# Nanobody mutations against a UPF0033 domain-containing protein

The target was a UPF0033 domain-containing protein from Hyphomicrobiales, possibly a single domain of it. The binding site spanned a helix, neighbouring strands and loops.

Target sequence: MTSIPLNLRGLKCPLPALRVRKALKGAAPGALFLVECTDPMAAIDIPNLMRETGDAIELSSSEGELLVFHIRKAAA

Starting nanobody: EVQLVESGGGLVQPGRSLTLSCAASGFIDSNATMGWYRQAPGKQRELVAAINRGSTRYADSVKGRFTISRDNAKNSIYLQMNSLRPEDTALYYCAAFDLRLNQLYWGQGTQVTVSS

The predicted pose of the binder on its target:
């Protein structure tokens, strides 16, 4: 499966959610993003953004400080 | 399954303080992020404060007046609201994201009304 990487390591909220919003705005329906964050606040900010936009988190995980989200742009 | 229960809301005069509490039932990962959102009538829900393992974030409108804290032993978070203003009037929601289950949880909300 092909994914679009978003390296957001080192960015602090609200920047990770703003970057994800920008990427999703330009994305085709069904696009899959691999989002990497290190700000623990992203772990509530990004899920809340998905609630607002209607796009989906298909997988979330963490290892140490690294947070990873697989985000799918919803069908039109 | 996790349930979030808020308490501590009420009617207070401008300039006064309130402390909101949110108790989580069930297991919440120590790495989970918890936070407070609020929604005033006719407005969208907005993030007020969030906490993960001592790291905190605040909306600009509440910085210096509100403090979020977490007590892992009681499985709870708190929002200390000082110098309350009428524009802080809203329904305040506790939220948590369980990364293991990929699940966002919300509480029922507790009303805060700031009026003279």
């Amino acid at each position: 499966m092909t994914s679009i990487p978003l390296n957001l390591r080192g960015l602090k909220c609200p920047l990770p959610a703003l970057r994800v919003r920008k990427a999703l705005k330009g994305a085709a329906p069904g696009a899959l993003f691999l989002v990497e964050c290190t700000d623990p606040m992203a772990a509530i900010d990004i899920p809340n953004l998905m609630r607002e936009t209607g796009d989906a988190i298909e997988l979330s995980s963490s290892e140490g400080e690294l947070l990873v989200f697989h985000i799918r742009k919803a069908a039109a | 399954e996790v349930q979030l229960v808020e308490s501590g809301g009420g009617l207070v005069q401008p300039g006064r303080s309130l402390t909101l509490s949110c108790a989580a039932s069930g297991f919440i990962d120590s790495n989970a992020t918890m936070g407070w959102y609020r929604q005033a009538p006719g407005k969208q829900r907005e993030l007020v404060a969030a906490i993960n393992r001592g790291s905190t974030r605040y909306a600009d409108s509440v910085k210096g007046r509100f403090t979020i804290s977490r007590d892992n032993a009681k499985n709870s978070i708190y929002l200390q609201m000082n110098s309350l203003r009428p524009e802080d009037t809203a329904l305040y929601y506790c939220a948590a994201f369980d990364l293991r289950l990929n699940q966002l949880y919300w509480g029922q909300g507790t009303q805060v009304t700031v009026s003279s």

On the target, the helical part of the site ran from Pro40 to Arg51, and the strands contributed Ile57, Ser60 to Ser62, Leu67 and Phe69. Numbering is sequential along each chain and follows no antibody scheme.

All structures and binding outcomes here were computed predictions, not assay results. Each variant was made by mutating the parent sequence, meaning the best nanobody up to that point.

## Arginine in place of both Asn52 and Leu99

Arginine replaced Asn52 in CDR2, which grazed target Pro40, and Leu99 in CDR3, which lay against target Ser60 and Ser61 and made a backbone hydrogen bond to Ser60. The predicted consequence was weakened binding, so the parent sequence was kept. No reliable pose emerged, and either long, charged side chain may have fitted poorly.

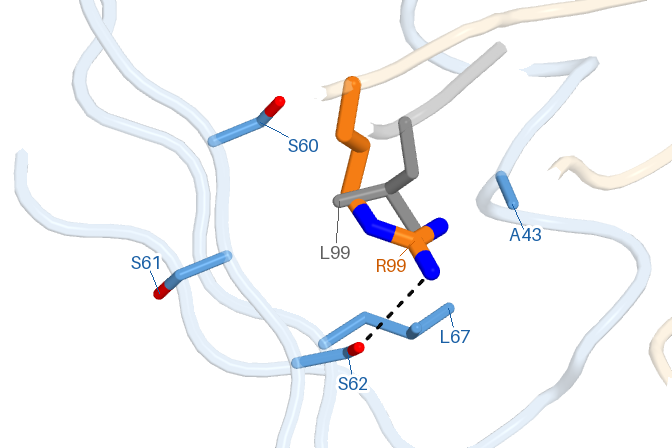
Arginine (orange) in place of Leu99 (gray), with target residues including Ser60, Ser61 and Leu67 in blue. Each close-up shows one of several predicted models, with close polar atoms joined by dashes; the text follows the consensus of the predictions, so the two can differ.

## Lysine in place of Thr33, threonine in place of Arg57

Thr33 in CDR1 had rested on target Ala43 and Ile44, and Arg57 in CDR2 on target Met41. Owing to the lysine and threonine, the modelled complex weakened greatly, and both were dropped. The variant could not be placed with confidence. Burying a lysine's charge against the nonpolar helix face was one plausible cause.

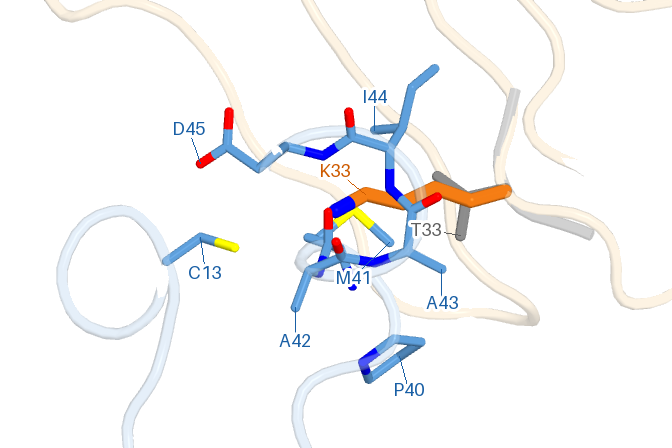
Lysine in place of Thr33, overlaid on the parent pose near target Ala43 and Ile44.

## Tryptophan in place of Thr33, methionine in place of Ala95

These mutations enlarged Thr33 and CDR3's Ala95, both of which touched target Ile44. The pair was likely a large setback and was not kept. No dependable pose was found. The space around target Ile44 probably could not take the bulk of one or both side chains.

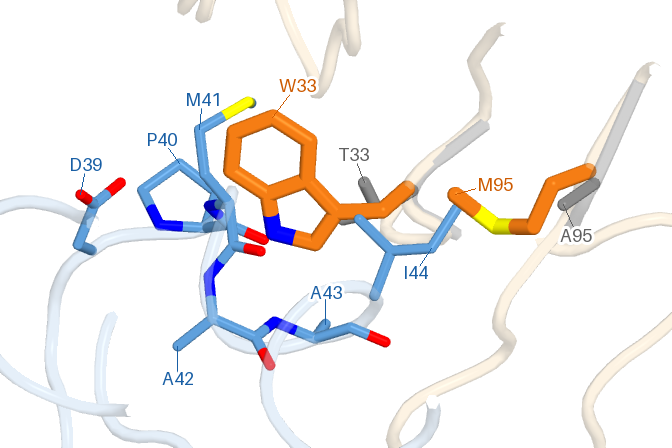
Tryptophan in place of Thr33 and methionine in place of Ala95, overlaid on the parent pose near target Pro40, Ala43 and Ile44.

## Serine in place of Arg57, alanine in place of Asn102

Arg57 had leaned on target Met41, while Asn102 in CDR3 touched target Ile57 and hydrogen-bonded to its backbone. Predicted affinity after shortening both was about unchanged, and the parent sequence stayed.

Ser57 hydrogen-bonded to target Asp39 and contacted Pro40 and Met41, whereas Ala102 only brushed target Ile57 and Ser60. A gain at one position may have offset a loss at the other.

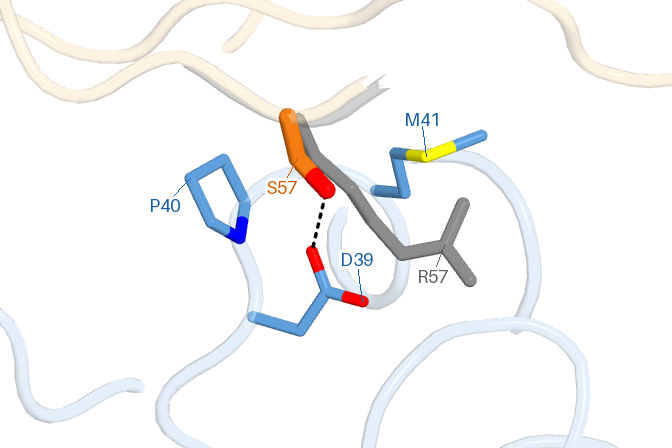
Serine in place of Arg57 near target Asp39, Pro40 and Met41, with the parent overlaid on the new pose.

## Leucine in place of Ala50

Leucine replaced Ala50, a small CDR2 residue that sat against target Met41. This variant was predicted to bind worse and was set aside. Its pose was uncertain. Since both side chains are nonpolar, the likelier problem was a lack of room for leucine.

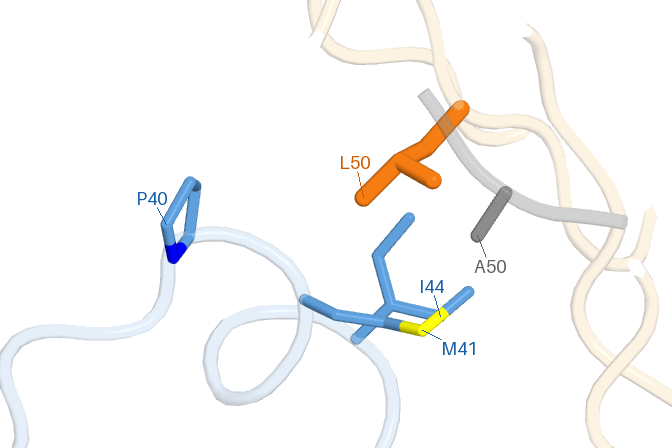
Leucine in place of Ala50, with target Pro40, Met41 and Ile44.

## Valine in place of Thr33, asparagine in place of Ser55

Thr33 had contacted target Ala43 and Ile44, and Ser55 in CDR2 scarcely reached target Pro40. Against the target, this variant performed better in prediction than the parent sequence, and replaced it.

Val33 covered target Pro40 as well as Ala43 and Ile44, while Asn55 only skimmed target Pro40, Gly64 and Glu65. Binder Arg53 gained a hydrogen bond to target Ser62, and binder Asn102 moved its bond from the backbone of target Ile57 to that of Ser60. Valine has threonine's shape with a methyl for the hydroxyl, which plausibly suited this nonpolar patch, though neither mutation was tested alone.

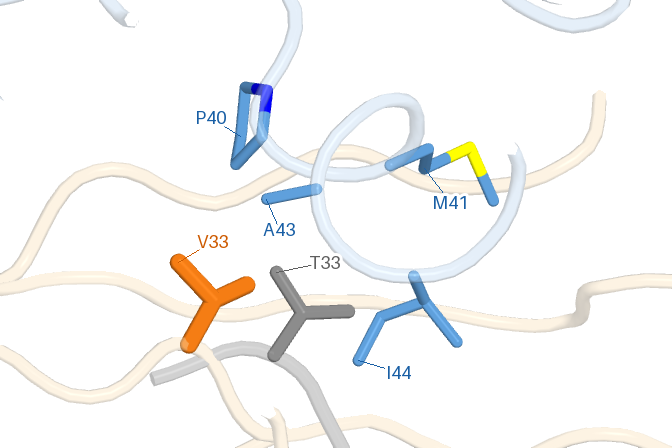
Valine in place of Thr33, with target Pro40, Ala43 and Ile44.

## Leucine in place of Phe97, glutamine in place of Asn102

Phe97 in CDR3 had bridged helix and strands, touching target Pro47, Ser60 and Phe69. Asn102 lay on target Leu59 and hydrogen-bonded to Ser60 and the Glu58 backbone. The consequence of the two mutations was greatly weakened predicted binding, and neither was retained. No trustworthy pose resulted, and this variant alone could not separate the lost ring from the longer amide.

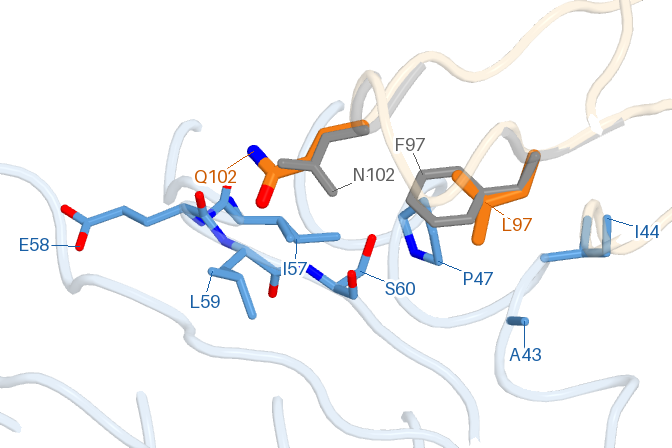
Leucine in place of Phe97 and glutamine in place of Asn102, overlaid on the parent pose near target Pro47, Glu58 and Ser60.

## Leucine in place of Phe97

Here the only change was at Phe97, the ring against target Pro47, Ser60 and Phe69. Owing to leucine alone, the modelled complex weakened greatly, and the parent sequence stood. Again there was no reliable pose. This mutation was enough to account for the previous loss, probably because leucine could not fill the space of a broad, flat ring.

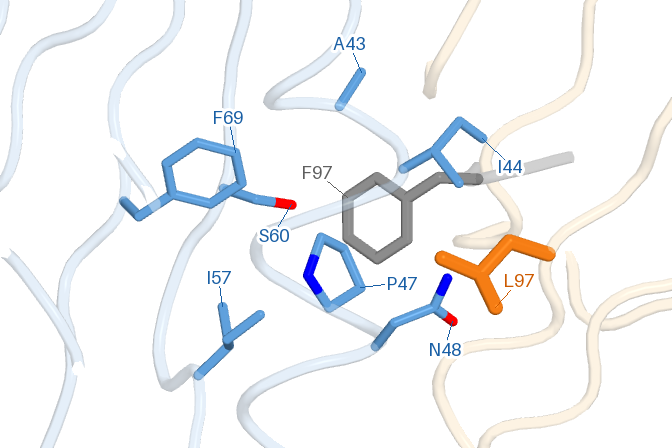
Leucine in place of Phe97, with target Pro47, Ser60 and Phe69.

## Serine in place of Arg57

In the current parent sequence, Arg57 lay across target Lys12, Asp39, Pro40 and Met41 and formed a salt bridge with Asp39. Serine here was likely an improvement, and it was carried forward.

Ser57 hydrogen-bonded to target Asp39 and still touched Pro40 and Met41. A short hydroxyl side chain may have satisfied the aspartate without immobilising a flexible arginine or holding positive charge near target Lys12.

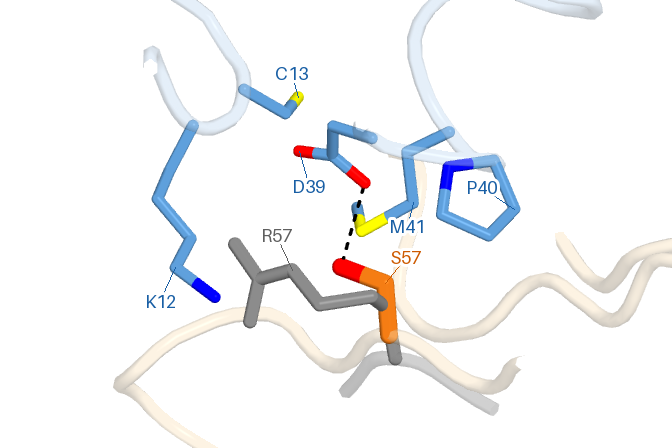
Serine in place of Arg57, with target Lys12, Asp39, Pro40 and Met41.

## Phenylalanine in place of Leu99

Leu99 had touched target Ser60 and Ser61, with a backbone hydrogen bond to Ser60. Predicted affinity after the change to phenylalanine was improved, and the variant became the parent sequence.

Phe99 kept those contacts and also reached target Ala43, Ser62, Leu67 and Phe69. Binder Asn52 gained a hydrogen bond to target Ser62, and binder Phe97 met target Ala43. The ring appeared to fill a nonpolar space between helix and strands that leucine had left open.

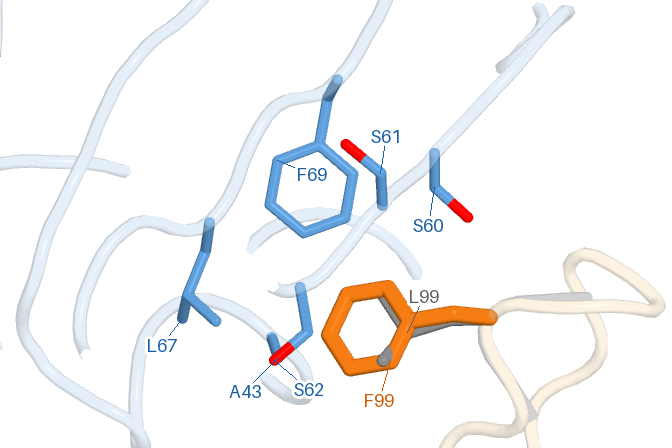
Phenylalanine in place of Leu99, with target Ala43, Ser60, Leu67 and Phe69.

## Histidine in place of Arg53, glycine in place of Phe99

Arg53 in CDR2 had hydrogen-bonded to target Ser62 and the Gly64 backbone, and Phe99 lay between the target's helix and strands. This variant was expected to bind far worse and was discarded.

His53 made no steady contact, and Gly99 kept only the backbone bond to target Ser60. Binder Asn52 lost target Ser62, and binder Asn102 shifted from target Glu58 and Leu59 to Ile57. Removing the ring probably mattered, although the lost arginine bonds may have contributed.

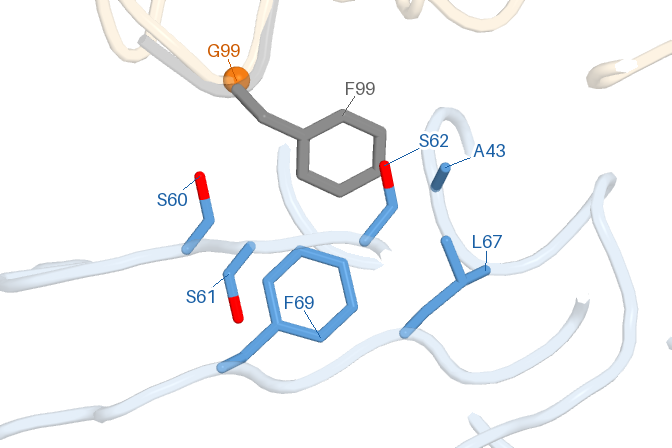
Glycine in place of Phe99, with target Ser60, Leu67 and Phe69.

## Leucine in place of Phe97, methionine in place of Phe99

Both rings had touched target Ala43, Ser60 and Phe69. Phe97 also reached target Pro47 and Ile57, and Phe99 target Ser61, Ser62 and Leu67. Against the target, the variant's computed performance was far worse than that of the parent sequence, which was kept.

Leu97 held only target Pro47 and Phe69, and Met99 gave up target Ala43, Ser62 and Leu67. Hydrogen bonds from binder Asn52, Arg53 and Asn102 were lost or rearranged. Hydrophobicity without the aromatic shape seemed insufficient, but leucine had already done badly alone, so methionine's share was unclear.

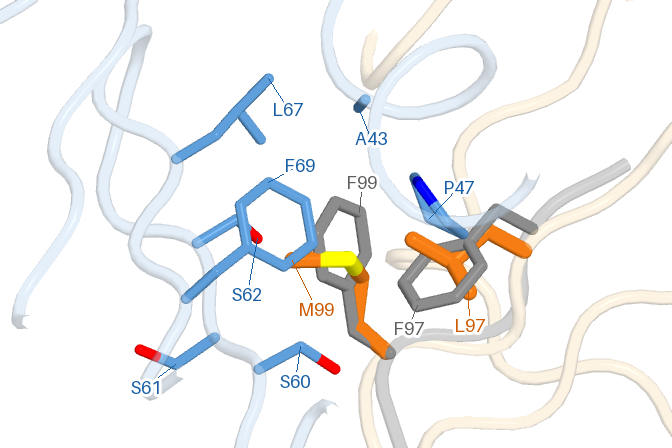
Leucine in place of Phe97 and methionine in place of Phe99, with target Ala43, Pro47, Leu67 and Phe69.

## Aspartate in place of Phe97

Phe97 had nestled among target Ala43, Pro47, Ile57, Ser60 and Phe69. The predicted consequence of aspartate was greatly weakened binding, and it was rejected. No dependable pose was obtained. A short carboxylate would probably leave a cavity and lose its hydration among these mostly nonpolar neighbours.

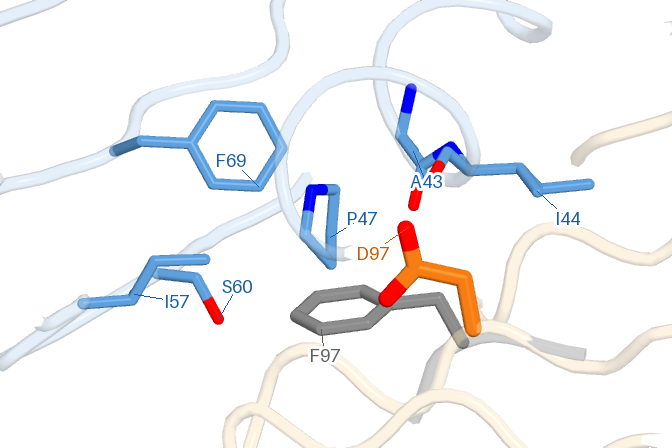
Aspartate in place of Phe97, overlaid on the parent pose near target Pro47, Ile57 and Phe69.

## Arginine in place of Asn55

Asn55 by now rested on target Pro40. With arginine there, the modelled complex held about as well as before, and the parent sequence stayed.

Arg55 hydrogen-bonded to the backbone of target Thr38 and lay against Pro40 and Glu65. However, binder Phe97 lost target Ala43 and binder Leu104 lost target Ile44, which may have cancelled the gain at the edge.

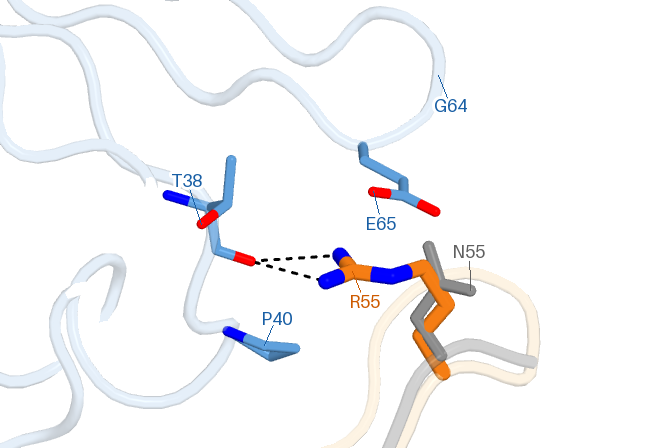
Arginine in place of Asn55, with target Thr38, Pro40 and Glu65.

## Arginine in place of Gly35, phenylalanine in place of Asn55

Gly35 in CDR1 had made glancing contact with target Ile44, and Asn55 touched target Pro40. The pair of mutations was likely a major setback and was dropped. The pose was unresolved. An arginine where there had been no side chain may have crowded target Ile44, though the phenylalanine could not be ruled out.

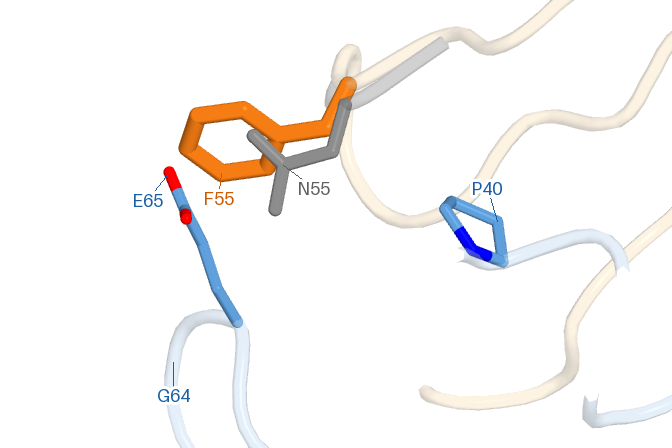
Phenylalanine in place of Asn55, overlaid on the parent pose near target Pro40, Gly64 and Glu65.

## Glutamine in place of Asn52, arginine in place of Asn55

Both asparagines had touched target Pro40, and Asn52 also hydrogen-bonded to target Ser62. Computed affinity after these mutations was improved, and both were carried forward.

Gln52 kept the bond to target Ser62, while Arg55 bonded to the backbones of target Thr38 and Glu65 and lay on Pro40 and Glu65. Binder Trp106 gained contact with target Asn48, and binder Arg53 lost its bond to target Ser62. Because Arg55 alone had been neutral, the gain presumably required Gln52, by itself or with the arginine.

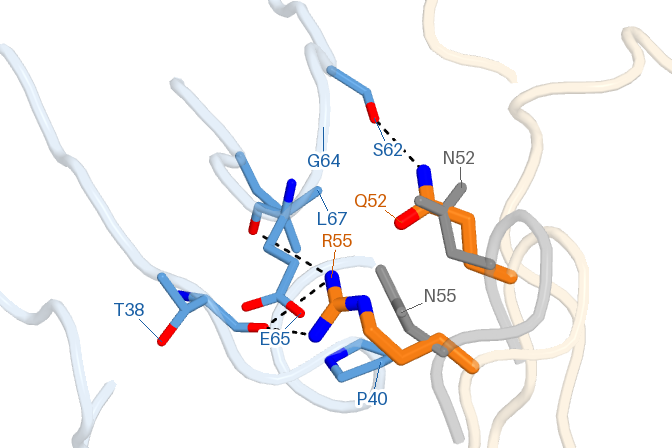
Glutamine in place of Asn52 and arginine in place of Asn55, with target Thr38, Pro40, Ser62 and Glu65.

## Arginine in place of Met34, alanine in place of Asn102

Met34 in CDR1 had hardly reached target Ile44. Asn102 touched target Leu59 and hydrogen-bonded to Ser60 and the Glu58 backbone. This variant was predicted to bind better and became the parent sequence.

Arg34 also just grazed target Ile44, and Ala102 lost the hydrogen bonds, only brushing target Ile57 and Ser60. The contacts did not explain the gain, and neither mutation was isolated.

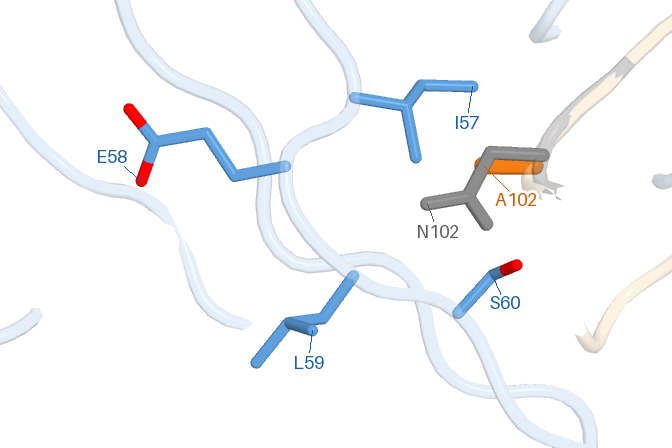
Alanine in place of Asn102, with target Ile57, Glu58, Leu59 and Ser60.

## The resulting design and what the target favored

Best design overall: EVQLVESGGGLVQPGRSLTLSCAASGFIDSNAVRGWYRQAPGKQRELVAAIQRGRTSYADSVKGRFTISRDNAKNSIYLQMNSLRPEDTALYYCAAFDFRLAQLYWGQGTQVTVSS

This nanobody carried Val33, Arg34, Gln52, Arg55, Ser57, Phe99 and Ala102. It was predicted to bind far better than the starting design, with a confidently modelled interface.

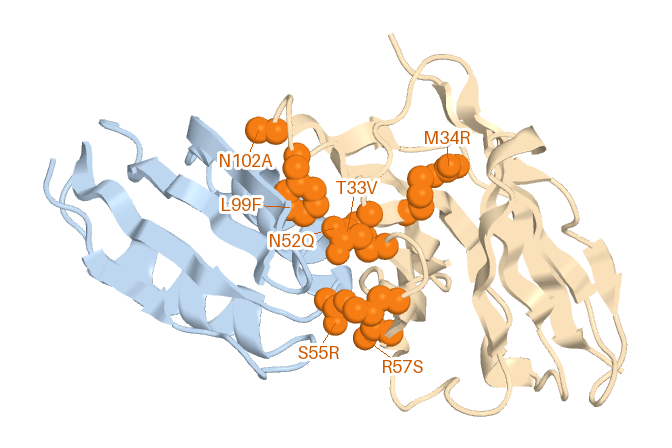
The final complex, with the target pale blue, the binder pale orange and side chains that differ from the start as orange spheres.

The predictions most clearly favored phenylalanine at binder positions 97 and 99, between the target's helix and strands around Ala43 and Phe69. Facing target Pro40, Met41, Ala43 and Ile44, they favored the binder's small, nonpolar Val33, Ala50 and Ala95. Binder Tyr37, Leu47, Leu104 and Trp106 also lined the helix but were never varied.

At the edge, the favored side chains were hydrogen-bonding ones: Ser57 for target Asp39, and the combination of Gln52 and Arg55 for target Ser62 and the Thr38 backbone. The bonds made by binder Asn102 appeared dispensable.

The predictions argued against leucine or aspartate at binder position 97 and added bulk at 50. On the weaker evidence of paired mutations, they also disfavored bulky or charged residues at 33 and 35, a larger residue at 95, and giving up the ring at 99.